# Reading a nanobody interface with IPSP

The target is the metal-independent phosphoserine phosphatase (IPSP) of Arabidopsis thaliana.

Target sequence: MGHEWIDAEREFKWSEDVKVESEVTEIVLVRHGETTWNAAGRIQGQIESDLNEVGLKQAVAIAERLGKEERPVAVYSSDLKRAKDTALMIAKTCFCPEVIEVPDLKERHVGSLQGLYWKEGAEKEPEAYSAFFSSQNDLEIPGGGESFDQLADRSMDALEQIAKKHKGERVIVVTHGGVLRAIYLRITQASSAGKLLNASVNVVHLRDQKWIIDSWSDVSHLSSVGFLQRGFDGDAKP

Starting nanobody, numbered sequentially along the chain: EVQLVESGGGVVQPGGSLRLSCAASGFDFSDYAMKWYRQAAGIERELIASIYHHGNSLYVKSVKGRFTISRDNSENTMYLQMNSLRAEDTGLYYCAKEHNNVYDSTGKTVEKFDYWGQGTLVTVSS

Structure prediction before any mutation:
Amino acid sequence: MGHEWIDAEREFKWSEDVKVESEVTEIVLVRHGETTWNAAGRIQGQIESDLNEVGLKQAVAIAERLGKEERPVAVYSSDLKRAKDTALMIAKTCFCPEVIEVPDLKERHVGSLQGLYWKEGAEKEPEAYSAFFSSQNDLEIPGGGESFDQLADRSMDALEQIAKKHKGERVIVVTHGGVLRAIYLRITQASSAGKLLNASVNVVHLRDQKWIIDSWSDVSHLSSVGFLQRGFDGDAKP
Amino acid sequence: EVQLVESGGGVVQPGGSLRLSCAASGFDFSDYAMKWYRQAAGIERELIASIYHHGNSLYVKSVKGRFTISRDNSENTMYLQMNSLRAEDTGLYYCAKEHNNVYDSTGKTVEKFDYWGQGTLVTVSS
Repeated sequence: MGHEWIDAEREFKWSEDVKVESEVTEIVLVRHGETTWNAAGRIQGQIESDLNEVGLKQAVAIAERLGKEERPVAVYSSDLKRAKDTALMIAKTCFCPEVIEVPDLKERHVGSLQGLYWKEGAEKEPEAYSAFFSSQNDLEIPGGGESFDQLADRSMDALEQIAKKHKGERVIVVTHGGVLRAIYLRITQASSAGKLLNASVNVVHLRDQKWIIDSWSDVSHLSSVGFLQRGFDGDAKP
Repeated sequence: EVQLVESGGGVVQPGGSLRLSCAASGFDFSDYAMKWYRQAAGIERELIASIYHHGNSLYVKSVKGRFTISRDNSENTMYLQMNSLRAEDTGLYYCAKEHNNVYDSTGKTVEKFDYWGQGTLVTVSS
């Protein structure tokens, strides 16, 4: 028996502790790259708008960063083109053969605000504008828009379904600023998620049925490409 | 093969109640969000309620407080309890499985999932 056996037994017990930690599910949440409407200060919600030149470069930068990290077992995306195009770049670079569409990760429907410039929202649609910025979480935005609670419930449910399928694994999920804000606020119970930047990387963990923010709003991969610093696109106040 | 079968529709007076059922087969029911839509004549289907895999539920404003969505994962069945029915609730009611289209890395569709039942008719008439 000797010294090695005793050390091996202690190391085995530590391996069991590591094994418990290895059941951590890691979800890398990505906000899609910059779009033409982002750059214009125009409210998208669920209206389609394409990645612009900067957004495409941002998607490449994200993909290169994630391609150097641990390979994910799957790439998920909302059903909106701007998220799907960002996800396809990531999947290609990370050698993931498929991108799985998740409609409940689409951006918040913001009702009659959709299509307006942020500058004109208060004047042209004062009730919808007030509802969007309201602290009343169950207030639906006029024009078929979603309340914060509706957005957050579907966002968290989608996140939990993905995590259930990938216990102890790492996946990439490409979504939108409103969805990310809702996830952050539901996990942390904070009053603000801060600025939610295009092409940011945001990492959450699920361990023992608890969600933990590992990192948030990381844009370190964008130093040479750049990003909009305003944070007023989508869900952050100007 | 995914199959969704709605039942429980019928004719009812304003203020009455109906309970709709959606029997599901061909997939792991407990893993998916399920939804009820309704379609009045000449109008597109509208989402009215969702139930997620852990049982949380969402409702549109027009039915909140009157309708209750529920699921029994052991029976692969979703329900819609409809109380205080109004004339504007008349229409075809569809259950739907949440779809997850899959694309290859070039953006080409590999699988398309878009599953609906055939609908069950609810008529609210005085």

Every structure and binding outcome here comes from computation, and none has been measured.

## The CDR3 backbone and neighbouring loops

What is the net effect of giving the nanobody p.Ser57Val, p.Asn101Trp, p.Val102Lys and p.Ser105Phe? A net loss in predicted binding. At the start, binder Asn101 and Ser105 form backbone hydrogen bonds with target Glu101 and Pro97, and binder Val102 rests against target Glu98. Larger side chains might disturb this arrangement, but the variant cannot be placed reliably on the target. The starting sequence remains the working design.

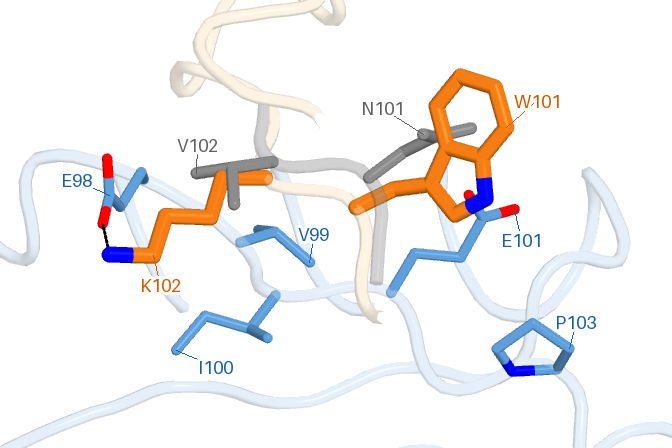
The mutations p.Asn101Trp and p.Val102Lys are shown near target Glu98 to Glu101, with old side chains gray, new ones orange and target residues blue. Only one of the repeated predictions is pictured each time, with dashes for its possible hydrogen bonds; the text goes by what most predictions agree on, which may be fewer bonds.

Is it true that p.His53Thr, p.Asn101Tyr and p.Ser105Thr would leave binding unaffected? Yes, it is predicted to be essentially unaffected. In the working design, binder His53 lies against target Asp157, binder Asn101 against target Glu101, and binder Ser105 against target Lys92. Where their replacements sit is uncertain, so contacts cannot explain the tie, and none is kept.

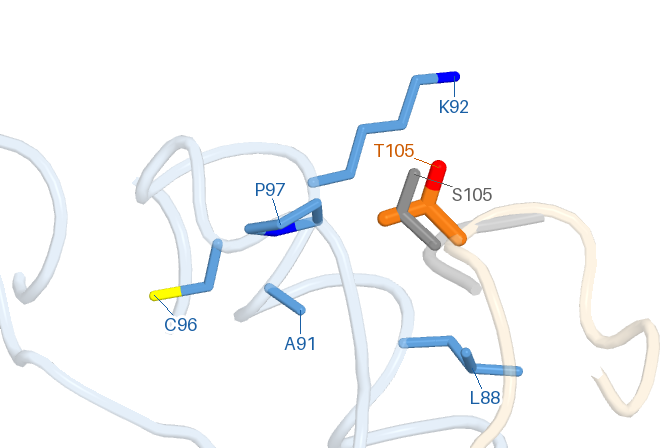
The mutation p.Ser105Thr is shown with target Leu88, Lys92 and Pro97.

Does a variant with p.Ala33His, p.Ser57Val, p.His99Tyr and p.Tyr103Arg bind more tightly or more loosely than the working design? More loosely, by prediction, so it is set aside. Binder Ala33 and His99 only graze the target, whereas binder Tyr103 lies against target Lys84 and hydrogen-bonds to target Glu101. Arginine could bring an unwelcome positive charge near that lysine, though with several mutations and no dependable structure, this is conjecture.

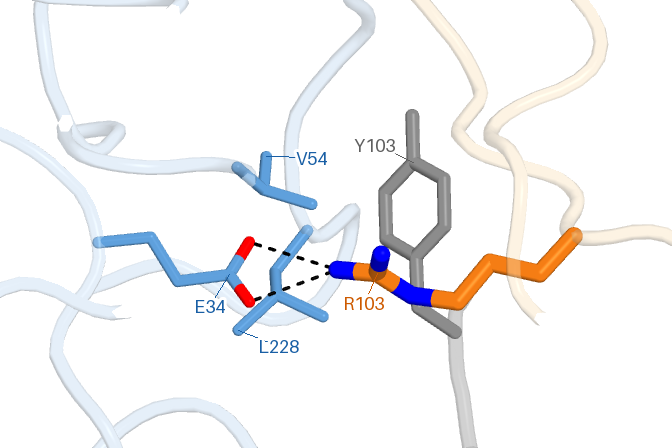
The mutation p.Tyr103Arg is shown with target Glu34, Val54 and Leu228, with the previous binder superimposed on the variant's pose.

How do p.Ser57Thr, p.Asn100Trp, p.Asn101Arg and p.Tyr103Ile affect recognition of the target? Predicted recognition improves, and all four enter the working design. Binder Asn100 touches target Ile100 and hydrogen-bonds to the backbone of target Glu101. Tryptophan exchanges that bond for broad packing against target Tyr76, Ile100, Val102, Gln161, Ile162 and Lys165, a partly hydrophobic surface that should suit a large ring.

Binder Arg101 and Ile103 preserve the backbone bonds to target Glu101 and Val99, while binder Thr57, like the serine, has no lasting contact. The tryptophan is a plausible source of the gain, but its share is not isolated.

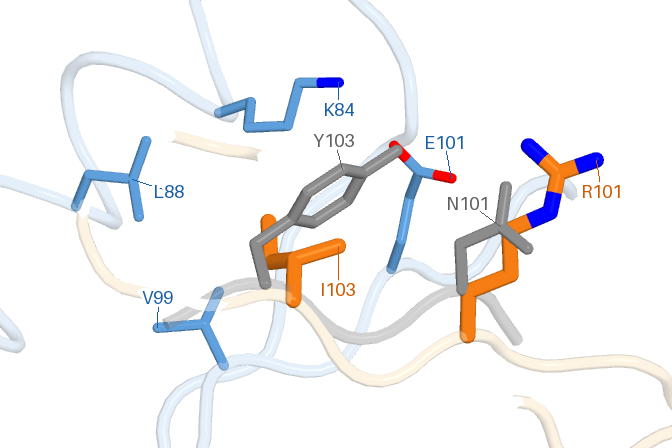
The mutations p.Tyr103Ile and p.Asn101Arg are shown with target Lys84, Leu88, Val99 and Glu101.

## CDR1 and CDR2 along a target helix

What is the net effect of p.Tyr32Asn in CDR1? None is predicted, and tyrosine stays. Its ring rests on target Gln161, which the shorter asparagine hardly reaches. Binder His53 and Glu98 also lose packing, while binder Asp31 gains a backbone hydrogen bond with target Lys164. These changes may offset one another, or each may matter little.

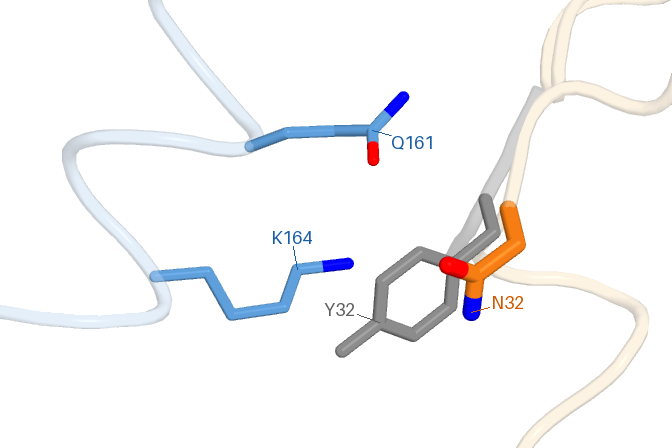
The mutation p.Tyr32Asn is shown with target Gln161 and Lys164.

Would p.Asp28Tyr and p.His54Tyr leave binding unaffected? No, binding is expected to drop, and neither is kept. Binder position 28 has no persistent contact with either side chain. Binder His54 only brushes target Asp153, whereas tyrosine lies against target Asp153 and Met156 and hydrogen-bonds to target Glu160. Further contacts appear elsewhere, so the contacts do not explain the loss.

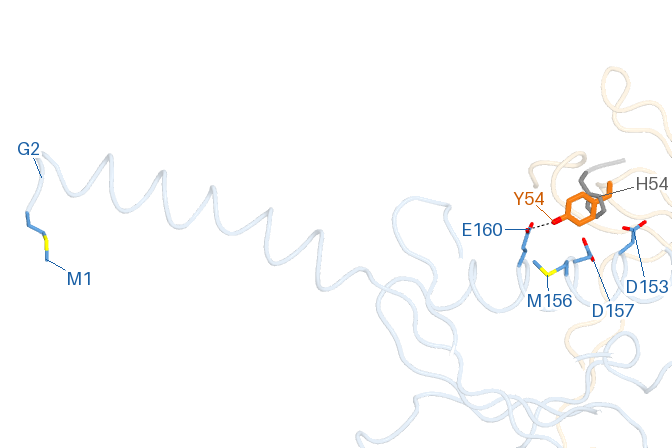
The mutation p.His54Tyr is shown with target Asp153, Met156, Asp157 and Glu160.

## The centre of CDR3

With p.Thr57Ser, p.Trp100Asn, p.Arg101Asn and p.Val102His, does the nanobody bind more tightly or more loosely? Far more loosely in the prediction, so the working design stands. Three mutations restore starting residues, and the fourth replaces the binder valine that touches target Glu98. No reliable structure emerges, but losing the broad packing of binder Trp100 is a reasonable suspect.

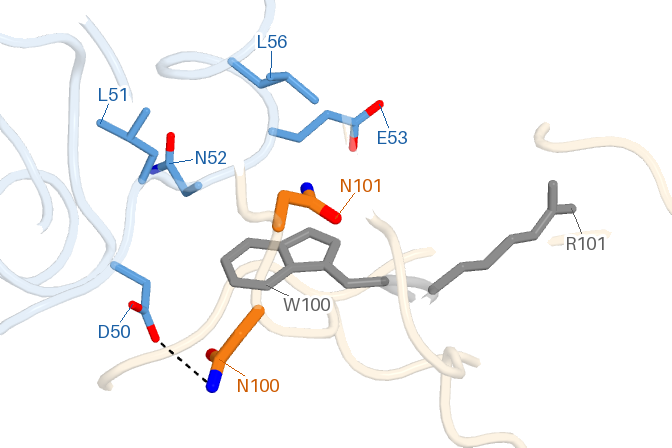
The mutations p.Trp100Asn and p.Arg101Asn are shown with target Asp50 to Glu53, with the previous binder superimposed on the variant's pose.

What happens to recognition with p.Thr57Ser, p.Arg101Asn and p.Ile103Glu? Predicted recognition suffers greatly, and the variant is dropped. Binder Ile103 lies against target Lys84 and Val99, and partly burying a carboxylate there could be costly despite the nearby lysine. The variant's placement is too uncertain to confirm this. Binder Trp100 is still present, so it cannot by itself secure the modelled interface.

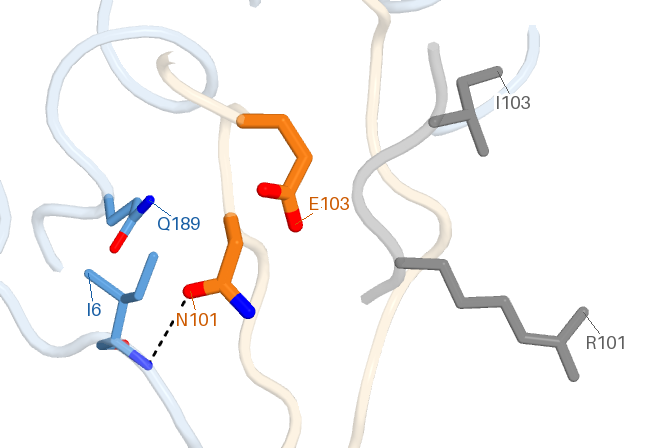
The mutations p.Arg101Asn and p.Ile103Glu are shown with target Ile6 and Gln189, with the previous binder overlaid on the variant's pose.

What is the net effect of p.Thr57Ser, p.Trp100Asn, p.Arg101Asn and p.Val102Glu? A large net loss in computed binding, so none is carried forward. Again the tryptophan is gone and the complex is poorly defined. Glutamate at binder position 102 might repel target Glu98, but the histidine version also fares far worse, which points toward the shared mutations or the loss of valine itself.

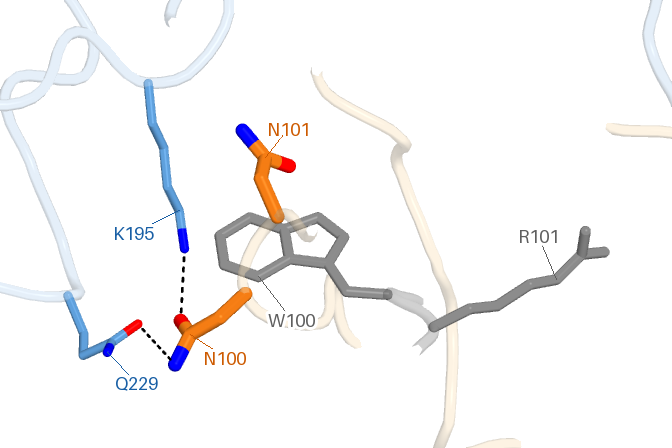
The mutations p.Trp100Asn and p.Arg101Asn are shown with target Lys195 and Gln229, with the previous binder overlaid on the variant's pose.

## CDR2 and the acidic helix face

Is it true that p.His54Arg and p.Asn56Thr would leave binding unaffected? No, predicted binding rises greatly, and both join the working design. Where binder His54 only skims target Asp153, arginine lies along it and forms salt bridges with target Asp157 and Glu160. A long, positive side chain suits this acidic cluster, even with target Arg186 close by.

Binder Thr56 retains the asparagine's hydrogen bond and packing with target Asp153 and adds contact with target Asp149 and Gln150. Binder His53 also gains a backbone hydrogen bond with target Asp157. The credit belongs to the pair, since neither mutation is tried alone.

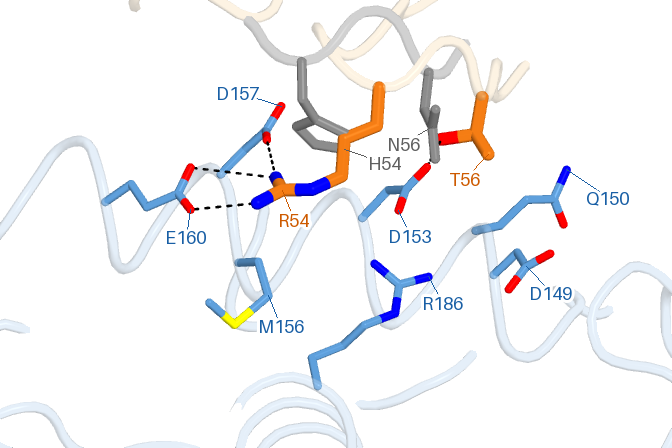
The mutations p.His54Arg and p.Asn56Thr are shown with target Asp149, Gln150, Asp153, Asp157, Glu160 and Arg186.

## The edge of CDR3

Does the nanobody bind more tightly or more loosely with p.Asp104Ile? Neither; it is predicted to bind about as well, and aspartate stays. Binder Asp104 scarcely meets target Pro97, while isoleucine settles against target Glu98. That gain may be offset by lost contacts with target Asp157 and by binder Lys97 and Arg101 approaching target lysines.

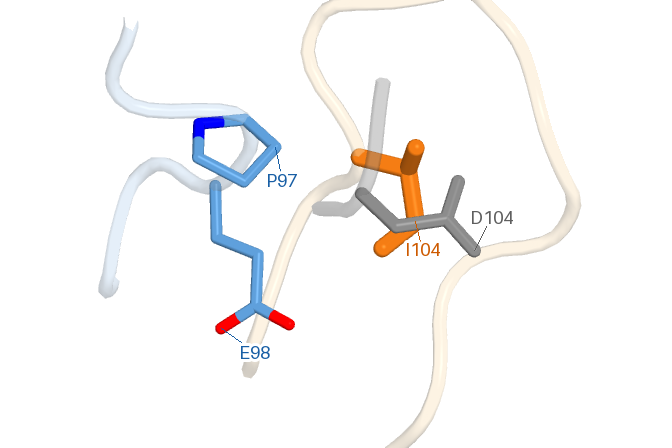
The binder mutation p.Asp104Ile is shown with target Pro97 and Glu98.

## CDR1 opposite target Asp104

How does p.Lys35Phe affect recognition? Modelled recognition looks essentially the same, so lysine remains. Binder Lys35 forms a salt bridge with target Asp104, which phenylalanine only grazes. Binder His53 and Arg54 lose bonds to target Asp157, while CDR3 gains packing on target Val99 and Pro103. The lysine's bridge seems dispensable, perhaps because that packing compensates.

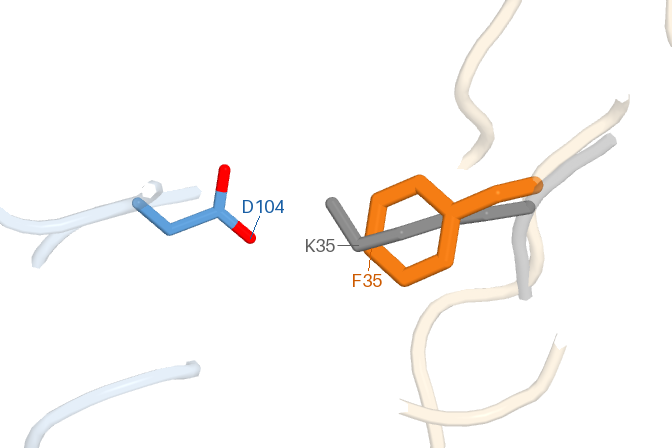
The mutation p.Lys35Phe is shown with target Asp104.

What is the net effect of p.Lys35His? No net effect is predicted, and it is not kept. Histidine likewise makes only marginal contact with target Asp104, and the same bonds to target Asp157 disappear. New packing against target Glu98 and Val99 may make up the difference.

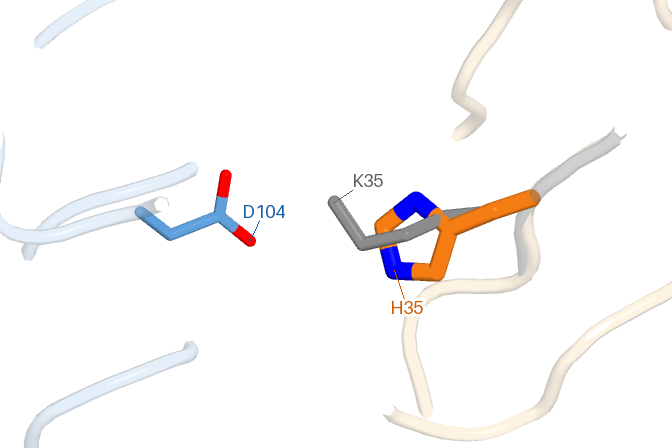
The mutation p.Lys35His is shown with target Asp104.

Would p.Lys35Tyr leave binding unaffected? No, computed binding rises slightly, and tyrosine enters the working design. It replaces the salt bridge with a hydrogen bond to target Asp104. Binder His99 and Ile103 gain packing on target Pro103 and Val99, as with phenylalanine, but here the bonds to target Asp157 survive. The comparison suggests a small benefit from the hydroxyl group.

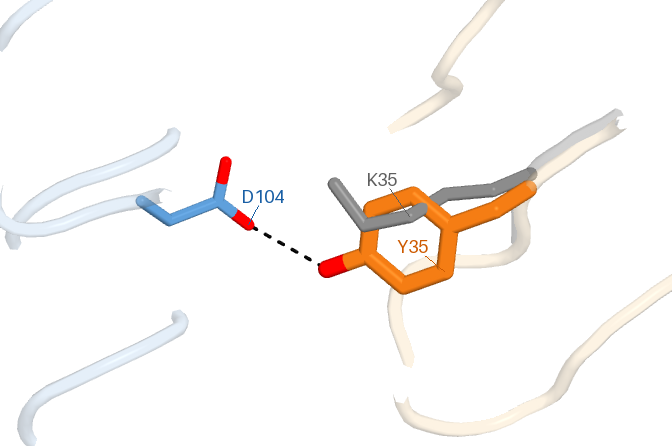
The mutation p.Lys35Tyr is shown with target Asp104.

## The whole interface

The best design of the series carries p.Lys35Tyr, p.His54Arg, p.Asn56Thr, p.Ser57Thr, p.Asn100Trp, p.Asn101Arg and p.Tyr103Ile. It is predicted to bind far better than the start, with a confidently modelled interface.

Its sequence: EVQLVESGGGVVQPGGSLRLSCAASGFDFSDYAMYWYRQAAGIERELIASIYHRGTTLYVKSVKGRFTISRDNSENTMYLQMNSLRAEDTGLYYCAKEHWRVIDSTGKTVEKFDYWGQGTLVTVSS

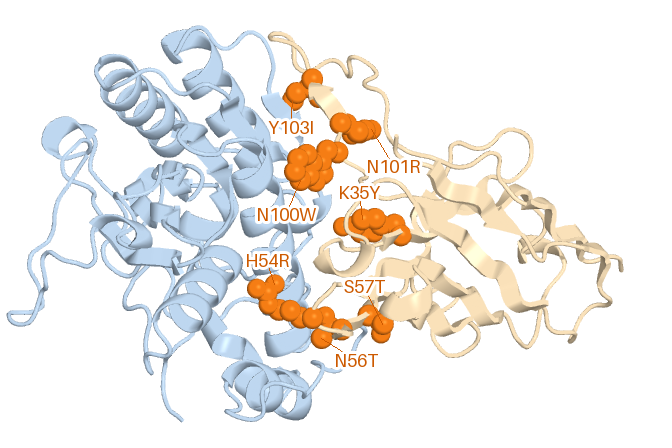
The whole complex is shown with the target pale blue, the binder pale orange and side chains that differ from the start as orange spheres.

What, then, does this target want from a binder? In CDR3, the predictions favor a backbone paired with target Val99 and Glu101, together with a large aromatic residue at binder position 100. Beside it, binder Arg101 forms a salt bridge with target Glu101, and the branched, nonpolar binder Val102 and Ile103 supply packing.

In CDR2, they favor a long, positive side chain at binder position 54, facing target Asp157 and Glu160, combined with a compact hydrogen-bonding residue at 56, facing target Asp153. The preferences in both loops rest on grouped mutations. At binder position 35, a ring that can hydrogen-bond to target Asp104 has a slight advantage on its own.

The predictions disfavor the combinations that remove binder Trp100 or Arg101, put a charge at binder position 102 or 103, or place tyrosines at binder positions 28 and 54. Extra contacts alone are no reason to expect tighter binding.